# Side-chain substitutions in a nanobody against a TetR-like domain

A phenylalanine projects from a helix in the middle of this binding site, with histidines on one side and a stretch of greasy side chains on the other. It belongs to the target, a TetR-like C-terminal domain-containing protein from Bacillaceae, and the binder is a nanobody of 117 residues. All structures and binding effects here are computed rather than measured, so they may be mistaken.

Target sequence: MHLTSNAIKIFAHVEKHSKFYALIVKSKVLNSFQSEICTTLKTLALEDLIAKRTDLTVDPHLLASFYSYAIYGIILEWINGGFKHSSIFMAEQLLEIIKMKRGNL

Starting nanobody: QVQLQESGGGLVQPGGSLRLSCAASGSTISGMTVGWYRQAPGKQREPVAISLISGATDYAEPVKGRFTISRDNAQNKVYLQMNSLKPEDTAVYYCWLGNLALLPDSWGQGTQVTVSS

Co-folded model of the target and the binder:
């Protein structure tokens, strides 16, 4: 399973700037940060999701929004847990979660 | 390619003030998070101040109330006003320009700030 370029880039960026992100989660600006990062993540999800799917049964903007908040939550968990996993592990876990959602139901 | 150039560092006495400036070229700073980091001798680079795209700002605890980040999107510049400087503030100061979606990040060359008697 190949990791997507964007998944790798997102977690590598957060790890590279771990002290910055640790500052933000304890900061008065957390709500503003959530808004900005989720907007960015939604844009990336639209690009990745739209480019890869031609038969969506759901609204692509709602799906992108769902993924943006899910990814943000995983990032917060990682930050609040003290960055105990590598960025590659975090990217792999995200992709496995997405794959499980698309598995046989 | 974004290039960042810091200026305004120097030698000051404890209690003094400096204003750091960062000029960006090759990209605009509007739509990006900007910040200042510092690296003291023998230490890792650490965040000092941030300014989000929304204009919201915050600071690391050691500098709260003494440092103020600001930006001029029209002139493509970022500033750090540093007041009540202490010997512990001695470091190379770097401006930083980045965005979660825009990789790679951009760093400046740094400007030395030395606070000593």

Numbering runs sequentially along each chain, without an antibody scheme. Residues marked "target" belong to the target, and all others to the nanobody. That central phenylalanine is target Phe20, which initially meets Pro47 of the framework, Ile50 of CDR2 and Trp96 of CDR3. Each mutant is compared with the parent sequence, meaning the best design so far.

## p.Gly98Phe

Gly98, in CDR3, has no side chain and makes no lasting contact with the target. With phenylalanine here, predicted affinity rises sharply.

The new ring lies against target His13, Phe20 and Phe33. It probably fills space that glycine leaves empty, burying nonpolar surface among aromatic neighbours. This mutant becomes the parent sequence.

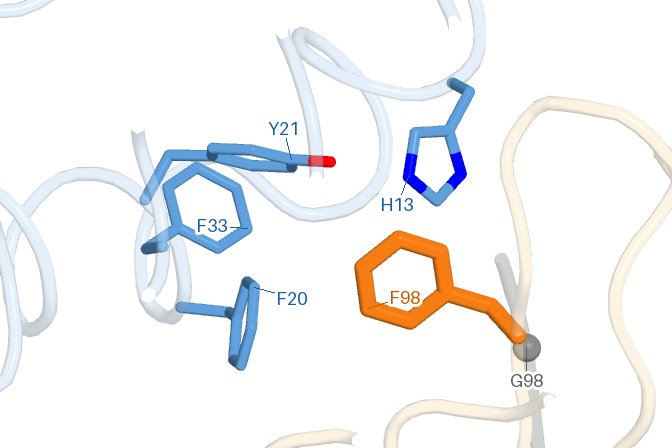
The p.Gly98Phe site with target His13, Phe20, Tyr21 and Phe33; close-ups show the old side chain in gray, the new one in orange and target residues in blue. Only one of the repeated predictions is pictured each time, with dashes for its possible hydrogen bonds; a bond that most other predictions lack is treated as absent in the text.

## p.Ile50Asp + p.Asp105Ser

Ile50 rests on target Phe20 and Ile24, while Asp105 in CDR3 hydrogen-bonds to target His17. The mutant ranks far worse and is dropped.

No reliable binding pose emerges. A charge against a greasy patch could be costly, as could losing the aspartate beside the histidine, but the two effects cannot be separated.

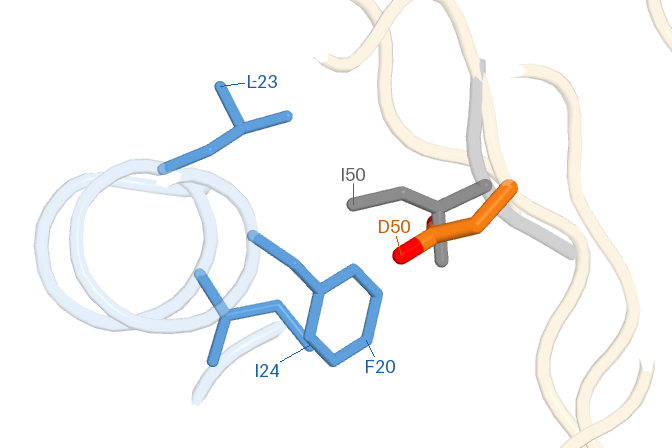
The p.Ile50Asp substitution, overlaid on the earlier design's pose, with target Phe20, Leu23 and Ile24.

## p.Leu103Tyr + p.Asp105Asn

In CDR3, Leu103 touches target Lys9, Ile10 and His13, and Asp105 holds its hydrogen bond to target His17. Predicted affinity falls steeply, so the parent sequence stays.

Tyr103 keeps only target Lys9, and Asn105 merely grazes target His13 and Lys16. Trp96 also loses target His17, and Phe98 loses target Phe20. The loop seems to sit less snugly, through either substitution or both.

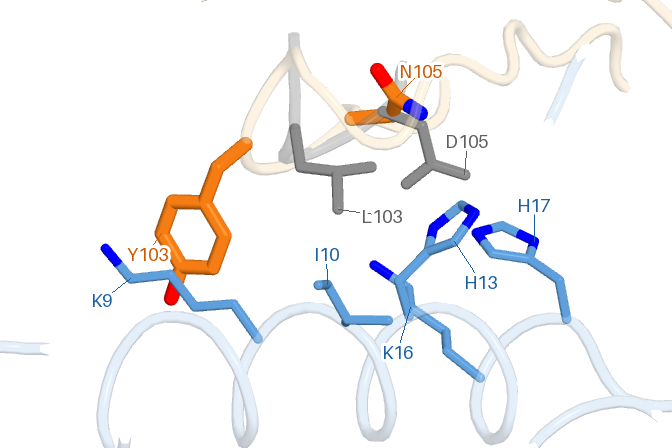
The p.Leu103Tyr + p.Asp105Asn substitutions with target Lys9, Ile10, His13, Lys16 and His17.

## p.Leu52Phe

Leu52 of CDR2 nestles among target Val29, Ser32 and Phe33. Replacing it is predicted to be very harmful, and the change is discarded.

The complex cannot be modelled with confidence. One plausible reason is that a broad, rigid ring does not fit a space suited to leucine.

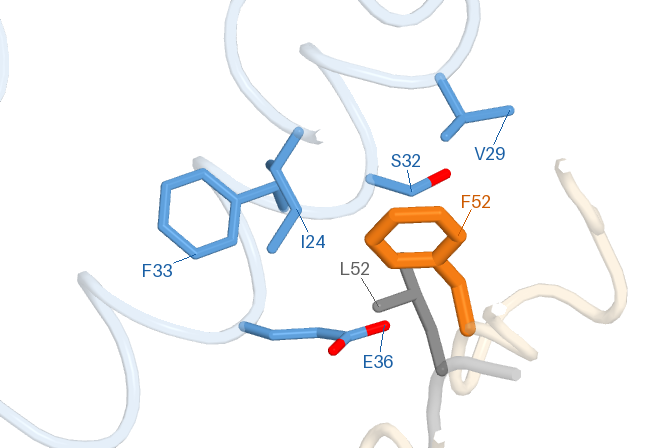
The p.Leu52Phe substitution with target Ile24, Val29, Ser32, Phe33 and Glu36.

## p.Leu103Phe + p.Pro104Ser

Leu103 lies against target Lys9, Ile10 and His13, whereas its neighbour Pro104 has no stable contact. Together, the substitutions are predicted to be helpful, and both enter the parent sequence.

Phe103 reaches target Ile10, His13, Ile37, Thr40, Leu41 and Leu44, a largely hydrophobic pocket between helices. The backbone of Leu100 gains a hydrogen bond to target Thr40, although Tyr37 and Ser54 each lose one elsewhere. Filling the pocket is a likely benefit. Ser104 stays clear of the target, but removing proline may let the loop adjust, so the credit belongs to the pair.

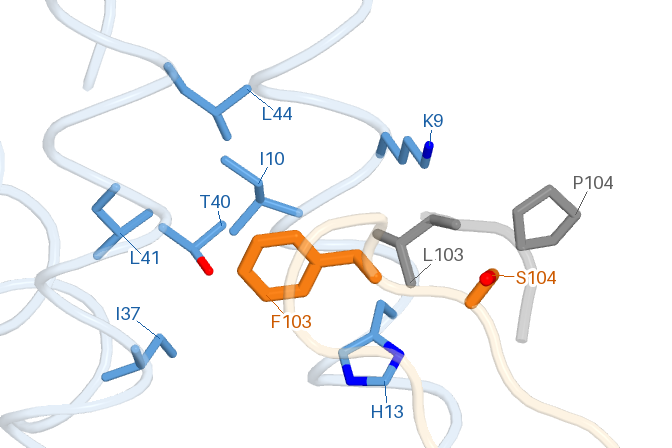
The p.Leu103Phe + p.Pro104Ser substitutions with target Lys9, Ile10, His13, Ile37, Thr40, Leu41 and Leu44.

## p.Asp58Glu

Asp58 in CDR2 lies along the target loop from Ser27 to Val29, hydrogen-bonding to target Ser27 and the backbone of target Lys28. Predicted affinity hardly moves, and aspartate is retained.

The longer Glu58 gives up those hydrogen bonds, forms a salt bridge with target Lys28 and reaches target Leu23. The exchange appears to be roughly even.

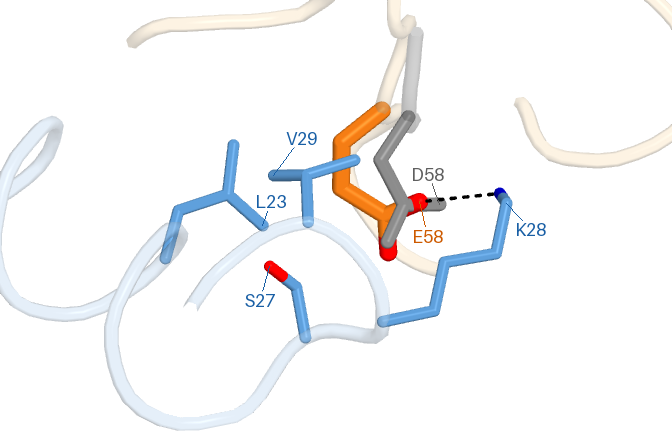
The p.Asp58Glu substitution with target Leu23, Ser27, Lys28 and Val29.

## p.Leu52Lys + p.Ile53Tyr

Leu52 contacts target Val29, Ser32 and Phe33. Next to it, Ile53 leans on target Glu36 and hydrogen-bonds to it through the backbone. This pair ranks much worse and is set aside.

The prediction yields no trustworthy pose. Burying lysine's charge in a mostly nonpolar spot is a reasonable suspect, though tyrosine may contribute.

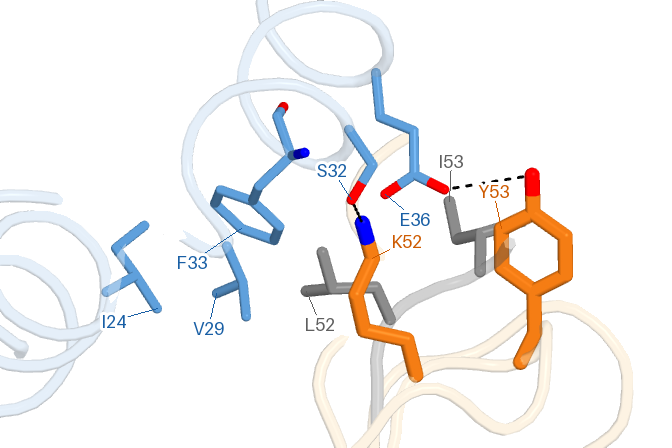
The p.Leu52Lys + p.Ile53Tyr substitutions with target Ile24, Val29, Ser32, Phe33 and Glu36.

## p.Phe103His

Phe103 occupies the pocket that includes target Ile10, Ile37, Leu41 and Leu44. With histidine, predicted affinity decreases, so phenylalanine stays.

His103 leaves the pocket, hydrogen-bonding to target Asn6 and touching target Lys9. The backbone hydrogen bonds from Leu100 to target Thr40 and from Leu102 to target Lys9 disappear. Being aromatic is evidently not enough: the polar ring seems a poor match for these greasy walls.

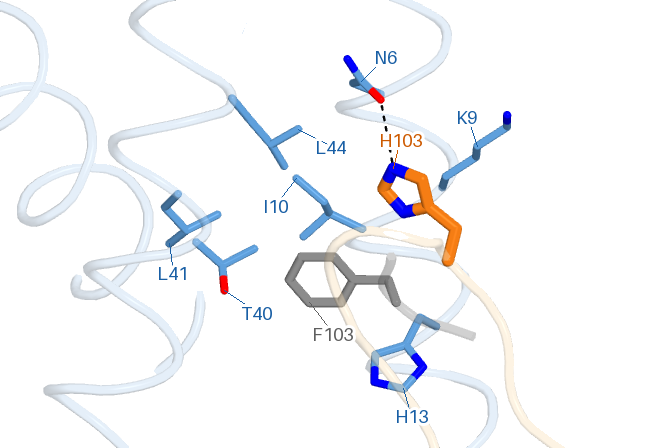
The p.Phe103His substitution with target Asn6, Lys9, Ile10, His13, Thr40, Leu41 and Leu44.

## p.Thr33Ile

Thr33, in CDR1, touches target Phe20 in the parent sequence. The isoleucine mutant ranks better and is carried forward.

Ile33 contacts both target Phe20 and Phe33. Phe98 also settles against target Phe20, and Ser54 recovers a hydrogen bond to target Glu36. Isoleucine keeps threonine's branched shape while replacing the hydroxyl with a longer hydrocarbon arm, which probably suits the two rings.

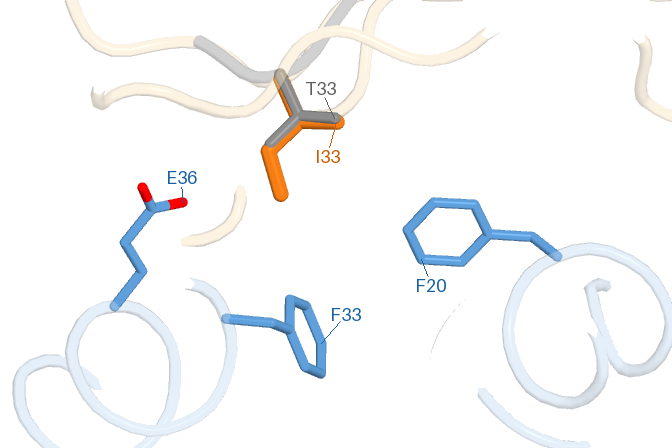
The p.Thr33Ile substitution with target Phe20, Phe33 and Glu36.

## p.Leu102Met + p.Phe103Tyr

Leu102 in CDR3 makes a backbone hydrogen bond to target Lys9, and Phe103 fills its pocket. A large decrease in predicted affinity follows, and neither substitution is kept.

Met102 has no persistent contact, and Tyr103 retains only target Ile10 and His13. The hydrogen bonds of Leu100 and Asp105 are lost too. Tyrosine's hydroxyl may keep the ring out of the pocket, although methionine's share is unknown.

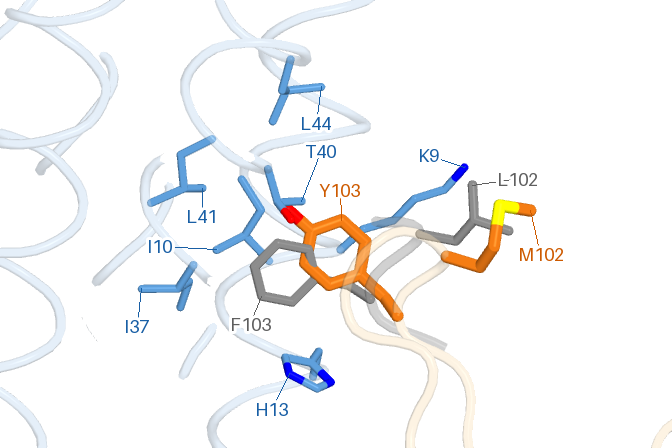
The p.Leu102Met + p.Phe103Tyr substitutions with target Lys9, Ile10, His13, Ile37, Thr40, Leu41 and Leu44.

## p.Asp58Glu, with Ile33 present

Asp58 still hydrogen-bonds to target Ser27 and the backbone of target Lys28. In this background, glutamate is predicted to be harmless but no improvement, and it is not adopted.

Glu58 again trades those bonds for a salt bridge with target Lys28, while Asp105 adds a hydrogen bond to target His13. The target loop seems to accept either acid.

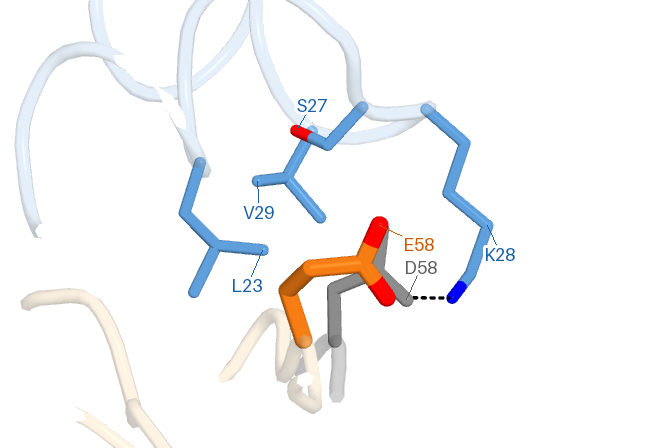
The p.Asp58Glu substitution beside target Leu23, Ser27, Lys28 and Val29.

## p.Leu52Ile

Leu52 now touches target Glu36 as well as target Val29, Ser32 and Phe33. Its isomer ranks about the same, leaving the parent sequence unchanged.

Ile52 meets the same residues, though Ser54 loses a hydrogen bond to target Glu36. Size and nonpolar character probably matter more here than where the side chain branches.

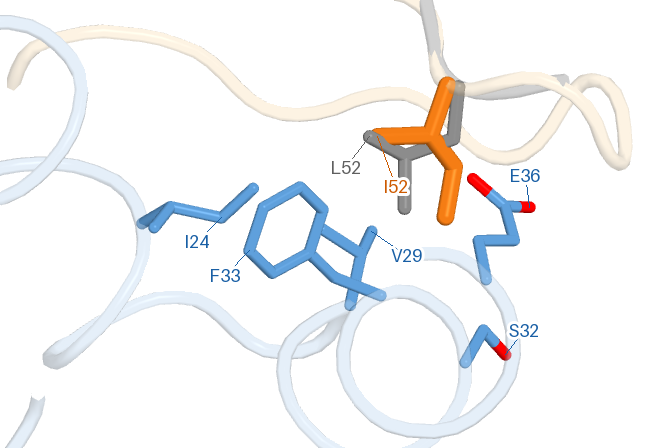
The p.Leu52Ile substitution with target Ile24, Val29, Ser32, Phe33 and Glu36.

## p.Phe103Thr

Phe103 spans its pocket from target Ile10 and His13 across to target Leu41 and Leu44. Threonine is predicted to be severely harmful and is rejected.

Thr103 reaches only target His13. Phe98 slips off target Phe20, and Leu100 loses its bond to target Thr40. A short, polar side chain presumably leaves the pocket empty and the surrounding loop less well supported.

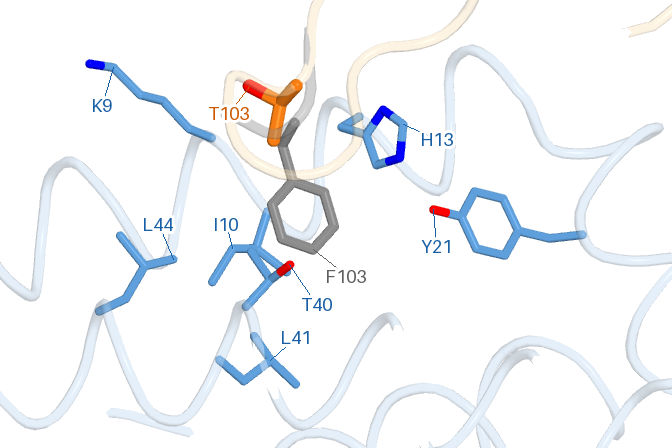
The p.Phe103Thr substitution with target Lys9, Ile10, His13, Tyr21, Thr40, Leu41 and Leu44.

## p.Ile33Arg + p.Ala101Ile

Ile33 sits against target Phe20 and Phe33, while Ala101 in CDR3 only brushes target Thr40. Predicted affinity falls a long way, and the parent sequence stands.

Arg33 forms a salt bridge with target Glu36 and a hydrogen bond to target Tyr21, and still touches target Phe33. However, neither it nor Phe98 now contacts target Phe20, and Ile101 finds no steady partner. The polar gains may not repay the lost packing, though either substitution could be responsible.

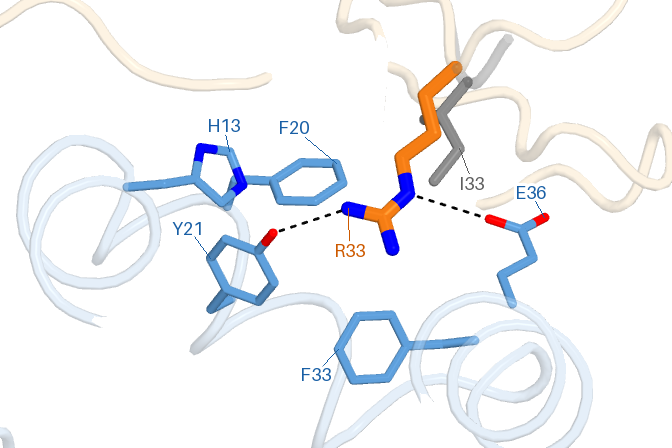
The p.Ile33Arg substitution with target His13, Phe20, Tyr21, Phe33 and Glu36.

## p.Ile50Thr + p.Leu100Met

Ile50 touches target Phe20. Leu100 in CDR3 rests on target Glu36 and Ile37, with a backbone hydrogen bond to target Thr40. The mutant ranks level with the parent sequence and is not taken forward.

Thr50 still meets target Phe20. Met100 adds target Phe33 but lacks the backbone bond, and Asp58 loses its hydrogen bonds. Both positions may be fairly tolerant, or a gain at one may mask a loss at the other.

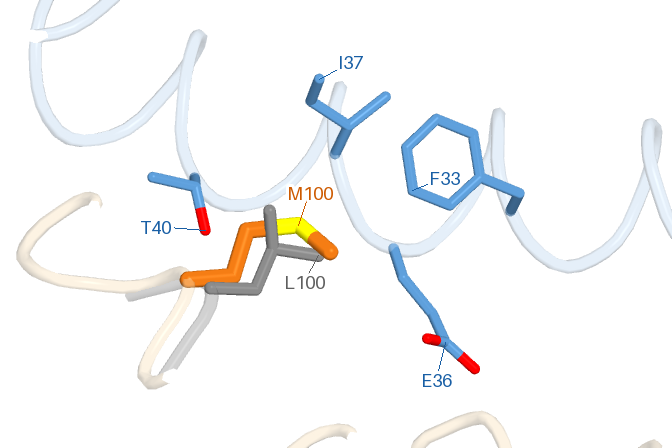
The p.Leu100Met substitution with target Phe33, Glu36, Ile37 and Thr40.

## p.Ile53Phe + p.Trp96Ser

Ile53 engages target Glu36 through side chain and backbone, and Trp96 covers target His17 and Phe20. The combination is predicted to be strongly harmful and is dropped.

Phe53 preserves both interactions with target Glu36, whereas Ser96 no longer holds any contact. Framework residues Tyr37 and Pro47 come to touch target Phe20, apparently without compensating. Loss of the tryptophan is the likelier cause, though it is not isolated here.

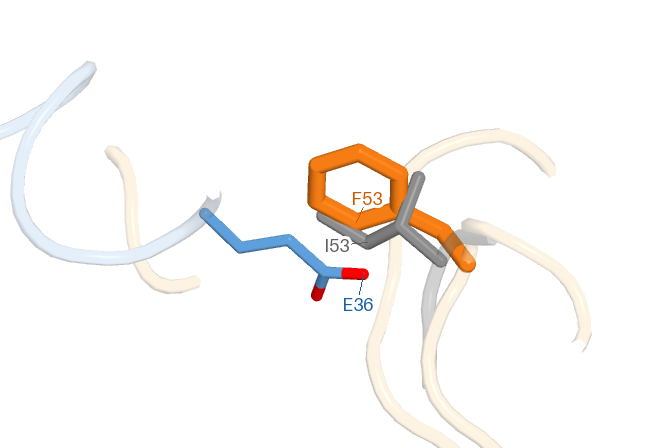
The p.Ile53Phe substitution with target Glu36.

## p.Ile33Val + p.Leu52Phe

Ile33 contacts target Phe20 and Phe33, and Leu52 lies among target Val29, Ser32, Phe33 and Glu36. Predicted affinity decreases greatly, so both original residues remain.

Val33 loses both rings and only skims target Glu36. Phe52 shifts toward target Phe20 and Ile24, while Ser54 and Asp58 lose hydrogen bonds to target Glu36 and Lys28, respectively. The bulky ring may displace CDR2, consistent with its earlier result alone, and the shorter valine may add to the cost.

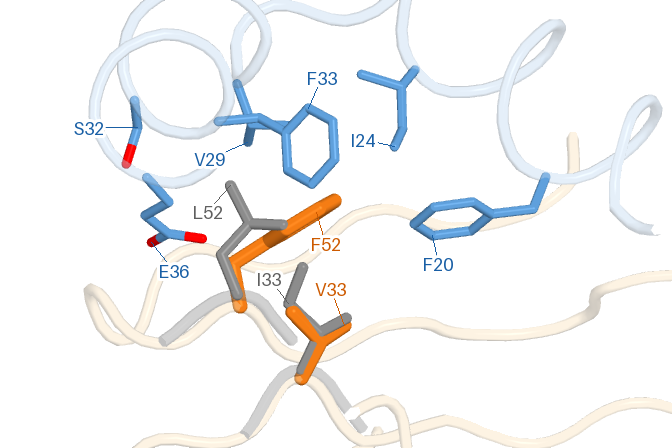
The p.Ile33Val + p.Leu52Phe substitutions with target Phe20, Ile24, Val29, Ser32, Phe33 and Glu36.

## p.Ser54Tyr + p.Phe103Tyr

Ser54 in CDR2 hydrogen-bonds to target Glu36 through both backbone and side chain, and Phe103 sits in its hydrophobic pocket. This mutant ranks far worse and is not retained.

Tyr54 keeps the backbone bond but loses the side-chain one. Tyr103 again touches only target Ile10 and His13, and the backbone bonds of Leu100 and Leu102 vanish. The recurring pattern suggests that the pocket disfavors the hydroxyl, although Tyr103 never appears as a lone substitution.

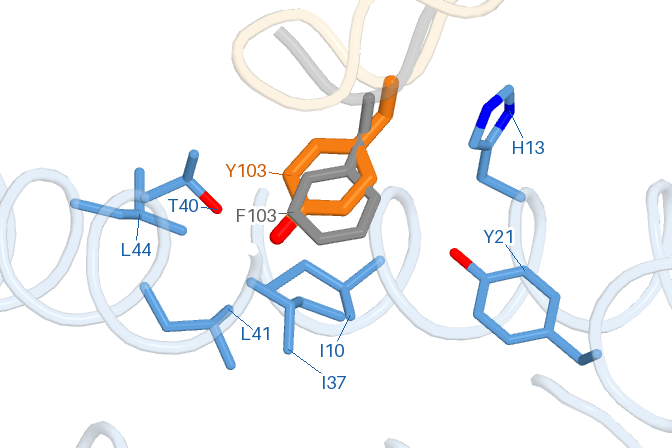
The p.Phe103Tyr substitution with target Ile10, His13, Tyr21, Ile37, Thr40, Leu41 and Leu44.

## p.Trp96Met

Trp96 lies across target His17 and Phe20. With methionine in its place, predicted affinity falls, and tryptophan is kept.

Met96 makes no stable contact, though Phe98 picks up target His17 and Leu100 picks up target Phe33. As serine also loses these contacts, the position seems to need the reach of a broad ring, beyond simple hydrophobicity.

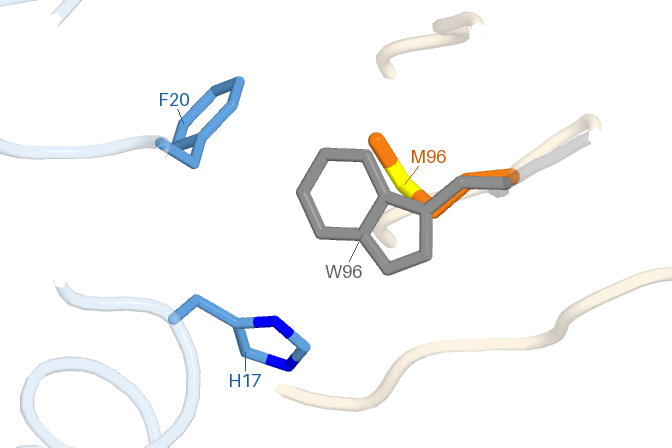
The p.Trp96Met substitution with target His17 and Phe20.

## The resulting design: p.Thr33Ile + p.Gly98Phe + p.Leu103Phe + p.Pro104Ser

The best design overall carries these four substitutions. It ranks far better than the starting nanobody, and its interface is predicted with confidence.

Final nanobody: QVQLQESGGGLVQPGGSLRLSCAASGSTISGMIVGWYRQAPGKQREPVAISLISGATDYAEPVKGRFTISRDNAQNKVYLQMNSLKPEDTAVYYCWLFNLALFSDSWGQGTQVTVSS

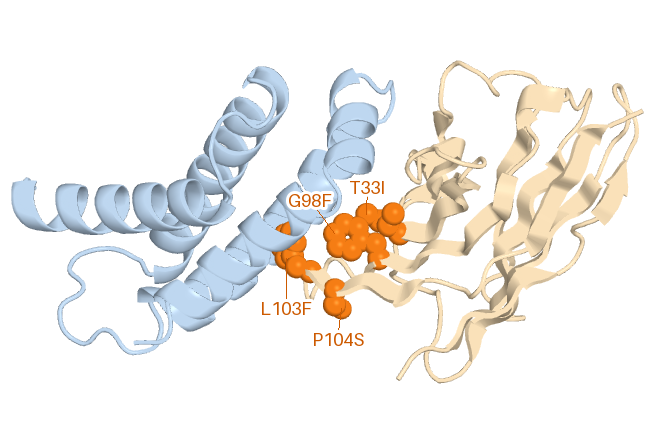
The whole final complex, with the target in pale blue, the nanobody in pale orange and the side chains that differ from the start as orange spheres.

## What this target wants from a binder

The predictions favor nonpolar side chains that fit two areas closely. Around target Phe20 and Phe33, they favor phenylalanine at nanobody position 98, tryptophan at 96, isoleucine at 33, and leucine or isoleucine at 52. In the pocket lined by target Ile10, Ile37, Leu41 and Leu44, they favor phenylalanine at 103, which arrives together with serine at 104.

Polar contacts border these areas. Ile53 and Ser54 hydrogen-bond to target Glu36, Asp105 to target His17, and the backbones of Leu100 and Leu102 to target Thr40 and Lys9. Either acid serves at 58, while threonine at 50 and methionine at 100 are tolerated as a pair.

The predictions disfavor a bulky ring at 52, histidine or threonine at 103, and methionine at 96. With less certainty, because the evidence comes from paired substitutions, they also disfavor tyrosine at 103, serine at 96, valine at 33, charges at 33, 50 or 52, and loss of the aspartate at 105. On this surface, the models suggest preserving close hydrophobic packing ahead of adding a salt bridge or hydrogen bond.